# Side-chain choices in a minibinder for ribosome-recycling factor

The target is ribosome-recycling factor from Pseudomonadota: MLEEIYEDTKQRMQKTIDAFKSNLTKIRTGRASPDILDSITLDYYGNETPLNQLSNISVEDSQTLAISPWEEKFIPEIEQTITKANIGLNPVTTGNIIRIPLPPLTEERRVELTKQVKTEEEQAKVSIRNIRRDSIQDLKEYLNEKMISEDDFHKGQSDIQEITDRMTGSVESVSQDKQKDVMTI

The starting design is a helical minibinder of 89 residues: MSEEEKEELLKKLRALMKKLDSVVDEINAMEKKIKRGMEKREKEAAAGKIKSASPENGEAKKVLKELEGIKDVIRKEKIKVIKAMMALQ

Predicted complex (target, then binder):
Amino acid sequence: MLEEIYEDTKQRMQKTIDAFKSNLTKIRTGRASPDILDSITLDYYGNETPLNQLSNISVEDSQTLAISPWEEKFIPEIEQTITKANIGLNPVTTGNIIRIPLPPLTEERRVELTKQVKTEEEQAKVSIRNIRRDSIQDLKEYLNEKMISEDDFHKGQSDIQEITDRMTGSVESVSQDKQKDVMTI
Amino acid sequence: MSEEEKEELLKKLRALMKKLDSVVDEINAMEKKIKRGMEKREKEAAAGKIKSASPENGEAKKVLKELEGIKDVIRKEKIKVIKAMMALQ
């Protein structure tokens, strides 16, 4: 019984961390990374398909991404989709290669992006604390229904707090790494 | 019931528990959004940008109270699902 509660708590908190990581990928760093394009999808024979399944995305240098589509006919749609995403990128096609120059981030912009990372971190921590609260309330209901002992309830509170501390530490570590990446070129 | 029938039903009851937890997670997300809006209106009222946070935050507090009540009902229903699983074992 307690083990199932712990696994459910871990899974719910992990989903929060995964969503947090996904939100952080939308925050641009000063370095070229294929991850910047993870949210870009194309219509491939009627299916919404990620760009990285229709092309080879590579880092040409620290300020430039190179896209080599498997099929040349997708080049105009790729350019248009990237431009419409309004992420500040202007693709330039040479032959069969789409190059995306990344303009340098100003110091003011880097500070602003760091603030966004901290906001996402706090929101993830709030969600984790809510899951802890819900799990402890579930334990209390189990105690009230005499499904667990008083000793089990106290052990469960301590174990859920330990899980919470570990998950919060993971959020903080991911946040610090992203903030470092934003500040570093 | 056969052992196969019990195992299939237990699997479905565990899936039902996960769905109930998912609903609680959605309610928590709504509460977080509502609380952020309440905090923003309080900050704006303190900064003089709006006259008062009071009418909209009063409505928000009523919605939060109802959402907490819904979570309480879900917790009690989860107990019933657990008791059904225990009866199969």

The site on the target is mostly helical. It joins Glu4, Asp8, Gln11 and Arg12 near the N-terminus with a stretch from Gln123 to Glu145 that is rich in acidic and polar side chains. Tyr142 and the loop residues Met1 and Met147 add hydrophobic surface.

Every structure and binding effect described here is predicted by computation, and none is measured in a laboratory.

## Round 1

What does Ile79Thr, in the binder's second helix, do to the starting design?

The variant is expected to be a weaker binder. Threonine keeps isoleucine's branched shape but is smaller and more polar. Neither design can be placed reliably on the target, so contacts offer no explanation. The starting design remains the running best.

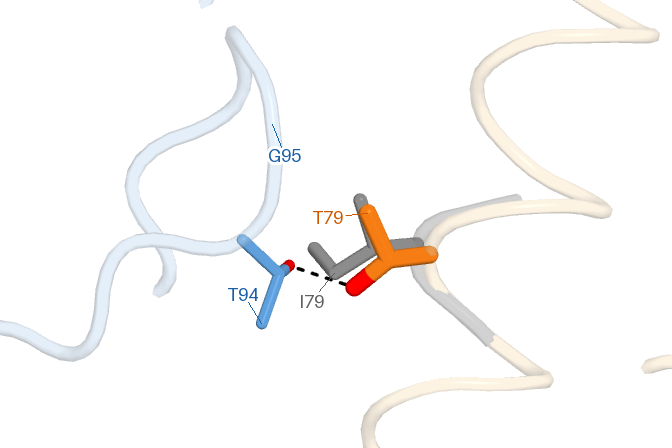
Ile79Thr near target Thr94 and Gly95, with the old binder laid onto the new pose, the old side chain in gray, the new one in orange and target residues in blue. Dashes in these pictures mark polar contacts in a single prediction; some don't hold up in repeat predictions, and the text doesn't count them.

## Round 2

How does Lys71Ala, also in the second helix, compare?

Weaker binding is predicted, and the mutation is dropped. Alanine removes a long, positively charged side chain, but with the binding arrangement uncertain before and after, the result cannot be traced to a target partner.

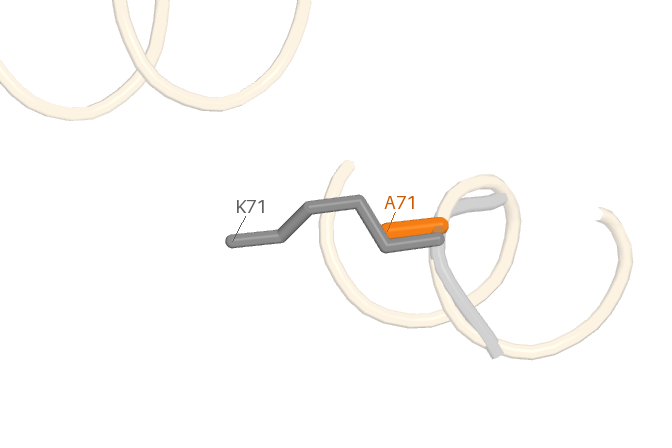
Lys71Ala, with the old binder laid onto the new pose and no target residue near enough to draw.

## Round 3

What happens with Asn28Ala in the binder's first helix?

This variant is also expected to bind more weakly than the start, so Asn28 stays. Alanine generally suits a helix, though it gives up an amide that can form hydrogen bonds. There is still no dependable model of the complex to show whether that matters.

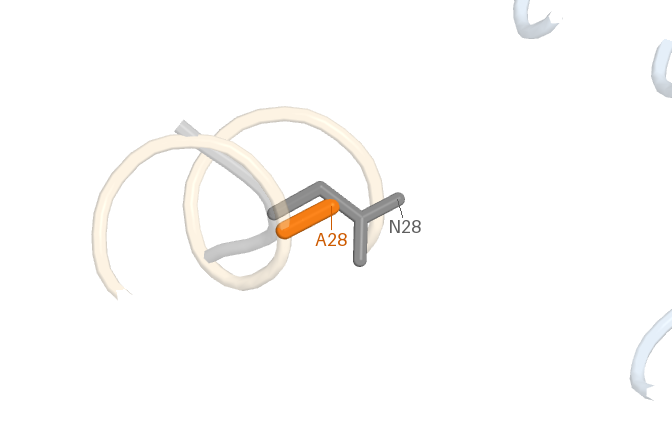
Asn28Ala, with the old binder overlaid on the new pose and no target residue within drawing range.

## Round 4

What follows from reversing a charge in the second helix with Arg75Asp?

A weaker binder is expected, and the start remains the running best. An added negative charge may be unwelcome near such an acidic site, although neither design has a settled position to support that inference.

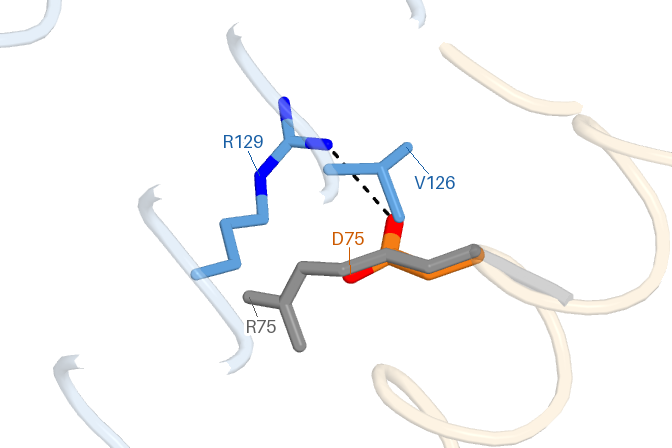
Arg75Asp near target Val126 and Arg129, with the old binder laid onto the new pose.

## Round 5

How does the design respond to Ile82Met in the second helix?

It is expected to be a stronger binder. The complex now has a credible arrangement, in which the binder's Met82 rests against the target's Met1 and Met147. Methionine is unbranched and more flexible than isoleucine, which may let it fit these hydrophobic loop residues. Ile82Met is carried forward.

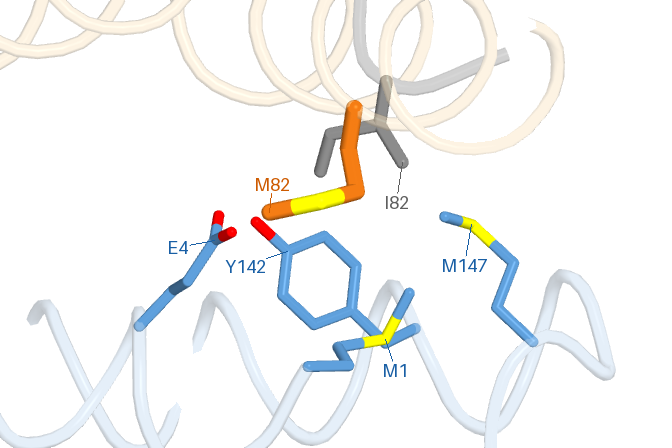
Ile82Met beside target Met1, Glu4, Tyr142 and Met147.

## Round 6

With Met82 in place, what does Arg75Tyr do?

The prediction is a far weaker binder. In the running best, the binder's Arg75 lies against the target's Gln137 and hydrogen-bonds to it. With tyrosine, the binder no longer has a reliable placement. A rigid, neutral ring probably cannot replace arginine's reach and charge on this acidic surface, so Arg75 is kept.

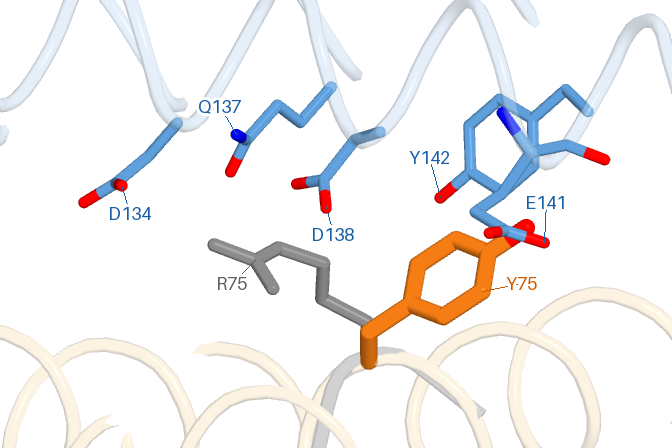
Arg75Tyr, laid onto the earlier design's pose, near target Asp134, Gln137, Asp138, Glu141 and Tyr142.

## Round 7

How does Ile79Thr fare in the design that carries Met82?

Here it is expected to make a far stronger binder, and it joins the running best. Threonine touches the same target residues as isoleucine: Glu141, Tyr142, Glu145 and Met147. Elsewhere, binder Arg75 gains contact with target Asp138, and binder Lys83 with target Glu145.

A smaller, more polar side chain may suit the neighboring glutamates and let the helix settle closer. The same mutation is unfavorable in round 1, so its benefit appears to depend on Met82, perhaps because that residue first anchors the helix.

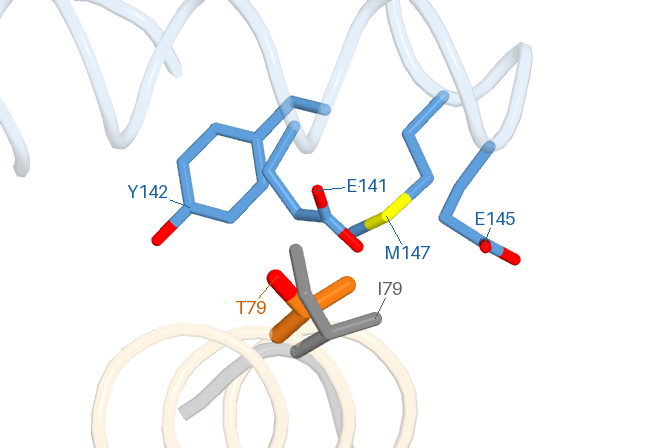
Ile79Thr among target Glu141, Tyr142, Glu145 and Met147.

## Round 8

What is the effect of Ala46Glu in the first helix?

Predicted binding is about the same. Neither side chain keeps in contact with the target, which probably explains why the added charge matters so little. The running best retains Ala46.

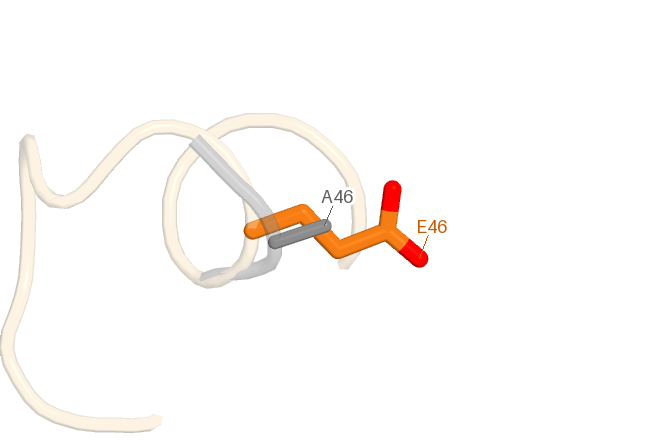
Ala46Glu, with no target residue close enough to show.

## Round 9

What changes with Asp21His in the first helix?

A stronger binder is expected, and it becomes the running best. The binder's Asp21 forms a salt bridge with target Arg12 but sits near the like charges of target Asp8 and Asp138. Histidine instead lies against Asp8 and Arg12 and hydrogen-bonds to both. Those bonds and the relief of repulsion plausibly outweigh the lost salt bridge.

Contacts also shift around target Asp134. It gains packing with binder Val24 and salt bridges with binder Arg75 and Lys78, and is no longer close to the negative charge of binder Asp25. In exchange, its hydrogen bond with binder Asn28 is lost, as is the packing of Arg75 against target Asp138.

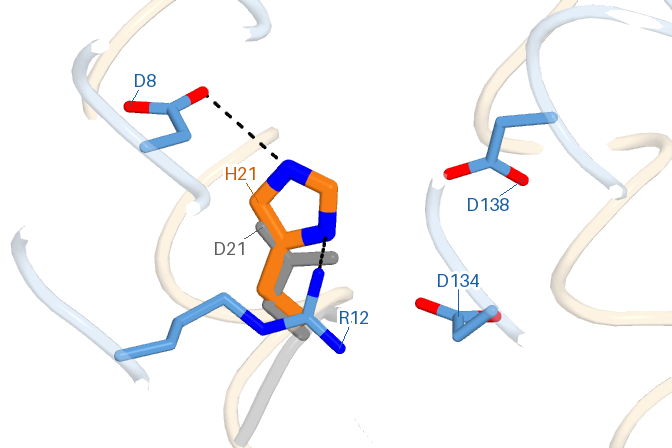
Asp21His with target Asp8, Arg12, Asp134 and Asp138.

## Round 10

How does swapping one positive side chain for another in the first helix, Lys18Arg, turn out?

The variant is expected to bind about as well as the running best. Arginine preserves lysine's hydrogen bond to target Gln11 and adds a salt bridge with target Asp8. Binder Met85 gains contact with target Glu4, while binder Lys83 loses its packing against target Glu145. These changes may offset one another, and Lys18 stays.

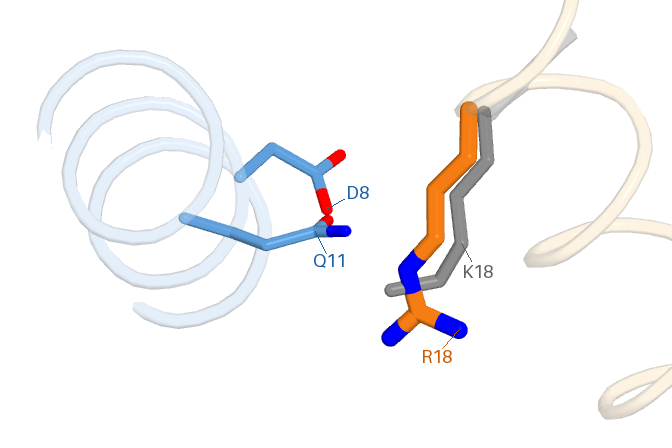
Lys18Arg beside target Asp8 and Gln11.

## Round 11

What about Arg36Gln, farther along the first helix?

No real change in binding is predicted. Both side chains only graze the target's Gln123, suggesting that a charge at this edge of the interface contributes little. The mutation is not carried forward.

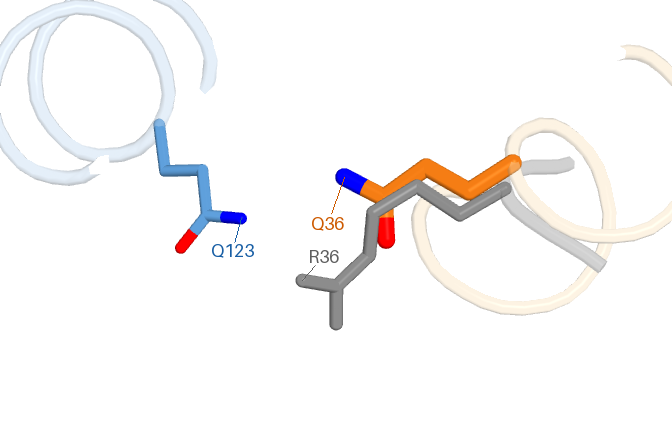
Arg36Gln near target Gln123.

## Round 12

What comes of lengthening an acidic side chain in the first helix with Asp25Glu?

The result is expected to be a far weaker binder. The binder's Asp25 forms a salt bridge with target Arg12, whereas the glutamate variant cannot be positioned with confidence. The charge is unchanged, so geometry is the likely cause: the extra methylene may push the carboxylate out of place. Asp25 is retained.

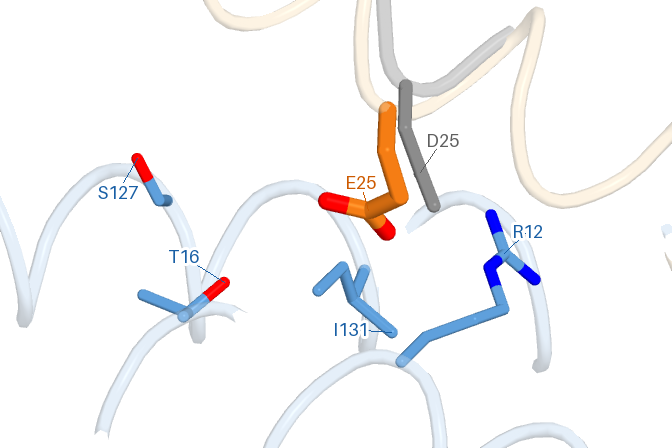
Asp25Glu, laid onto the earlier design's pose, near target Arg12, Thr16, Ser127 and Ile131.

## Round 13

And what of lengthening an amide in the same helix with Asn28Gln?

Expected binding is essentially unchanged. Both residues rest against target Asn130, and glutamine adds a hydrogen bond to its backbone. That bond may only repay the cost of ordering a longer side chain. The running best keeps Asn28.

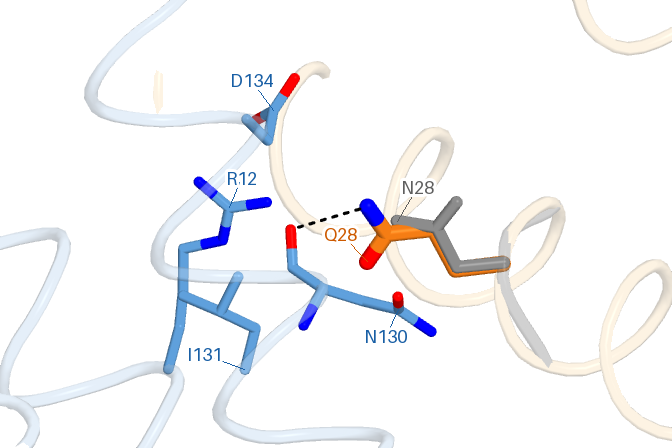
Asn28Gln with target Arg12, Asn130, Ile131 and Asp134.

## Round 14

Where does Lys76His, in the second helix, leave the design?

It is predicted to be about level with the running best and is not adopted. Lysine's salt bridge with target Glu141 gives way to a glancing contact. The bridge seems dispensable, perhaps because binder Arg75 and Thr79 also engage Glu141.

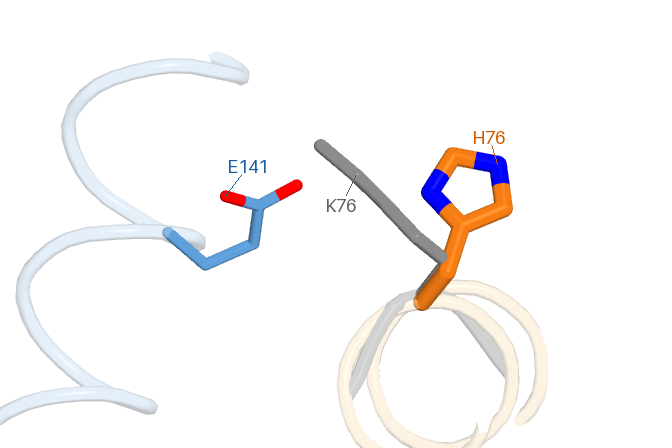
Lys76His beside target Glu141.

## Round 15

How does exchanging rings in the first helix with His21Trp affect the design?

A far weaker binder is expected, so His21 stays. Tryptophan still touches target Asp8 and Arg12 and also reaches Asp134 and Asp138. It keeps the hydrogen bond to Asp8 but loses the one to Arg12.

Target Asp134 loses its contact with binder Val24 and its salt bridge with binder Arg75, and again lies near the like charge of binder Asp25. Binder Arg14 also loses packing against target Glu4. Binder Asn28 regains its hydrogen bond to Asp134, and Arg75 its packing against Asp138, apparently without making up the difference. The bulky ring probably disturbs a closely fitted polar network.

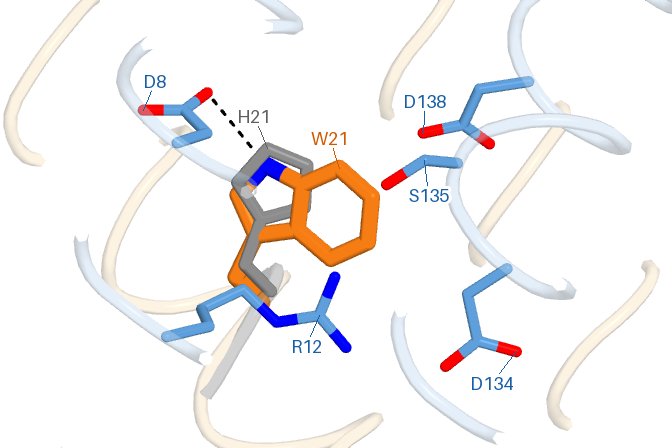
His21Trp among target Asp8, Arg12, Asp134, Ser135 and Asp138.

## Round 16

What does the charge reversal Lys18Glu do in the first helix?

The variant is expected to be a weaker binder and is set aside. Lysine's hydrogen bond to target Gln11 is lost, and glutamate merely brushes target Gln11 and Lys15. Binder Arg14 loses packing against target Glu4, while binder Lys32 loses its hydrogen bond to the backbone of target Gln123 and its contact with target Val126. Repulsion from the target's Asp8 may shift the helix, which would fit the tolerance for arginine here.

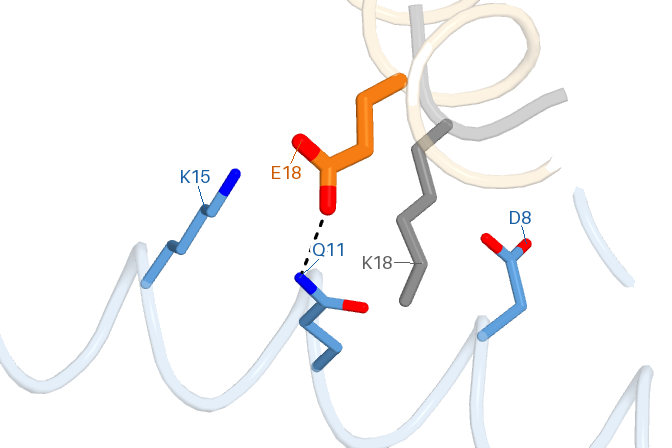
Lys18Glu near target Asp8, Gln11 and Lys15.

## Which design ranks best overall?

The best design combines Asp21His, Ile79Thr and Ile82Met, and is expected to be a far stronger binder than the start, with a confidently modelled interface.

Its sequence is: MSEEEKEELLKKLRALMKKLHSVVDEINAMEKKIKRGMEKREKEAAAGKIKSASPENGEAKKVLKELEGIKDVIRKEKTKVMKAMMALQ

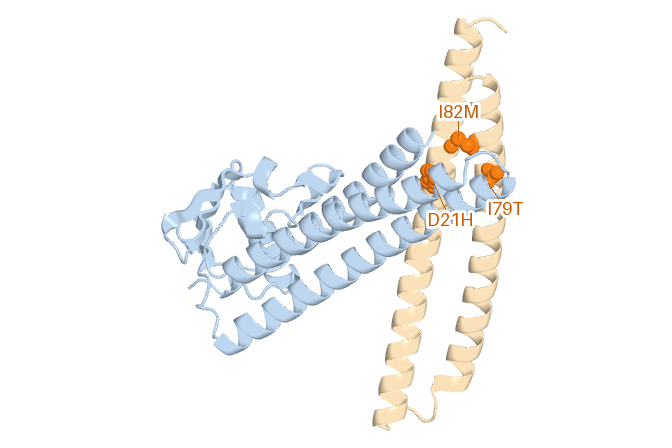
The whole final complex, with the target in pale blue, the binder in pale orange and the side chains that differ from the start as orange spheres.

## What does this target want from a binder?

At the target's patch of Met1, Tyr142 and Met147, the predictions favor flexible hydrophobic side chains, supplied by the binder's Met82 with Met86 alongside. Once Met82 is present, they favor a small, polar threonine at binder position 79, where that patch meets the target's Glu141 and Glu145.

Along the target's acidic helix, the modelled interface relies on positive charge. Binder Arg75 and Lys78 pair with target Asp134 and Asp138, and binder Lys83 with target Glu145, although of these only Arg75 is tested by mutation.

On the binder's first helix, the predictions favor polar side chains of fitting size: histidine at 21 to link target Asp8 and Arg12, a short aspartate at 25 for Arg12, and lysine or arginine at 18 for target Gln11. Binder Arg14 and Lys32 extend the interface toward target Glu4 and Gln123 respectively.

The substitutions tried at binder positions 36, 46 and 76, and glutamine at 28, make little predicted difference. Alanine at 28 or 71 is disfavored in the starting design, for reasons that remain unclear. The clearest things the predictions advise against are a bulky ring at 21, a longer acid at 25, a negative charge at 18, and aspartate or tyrosine in place of Arg75.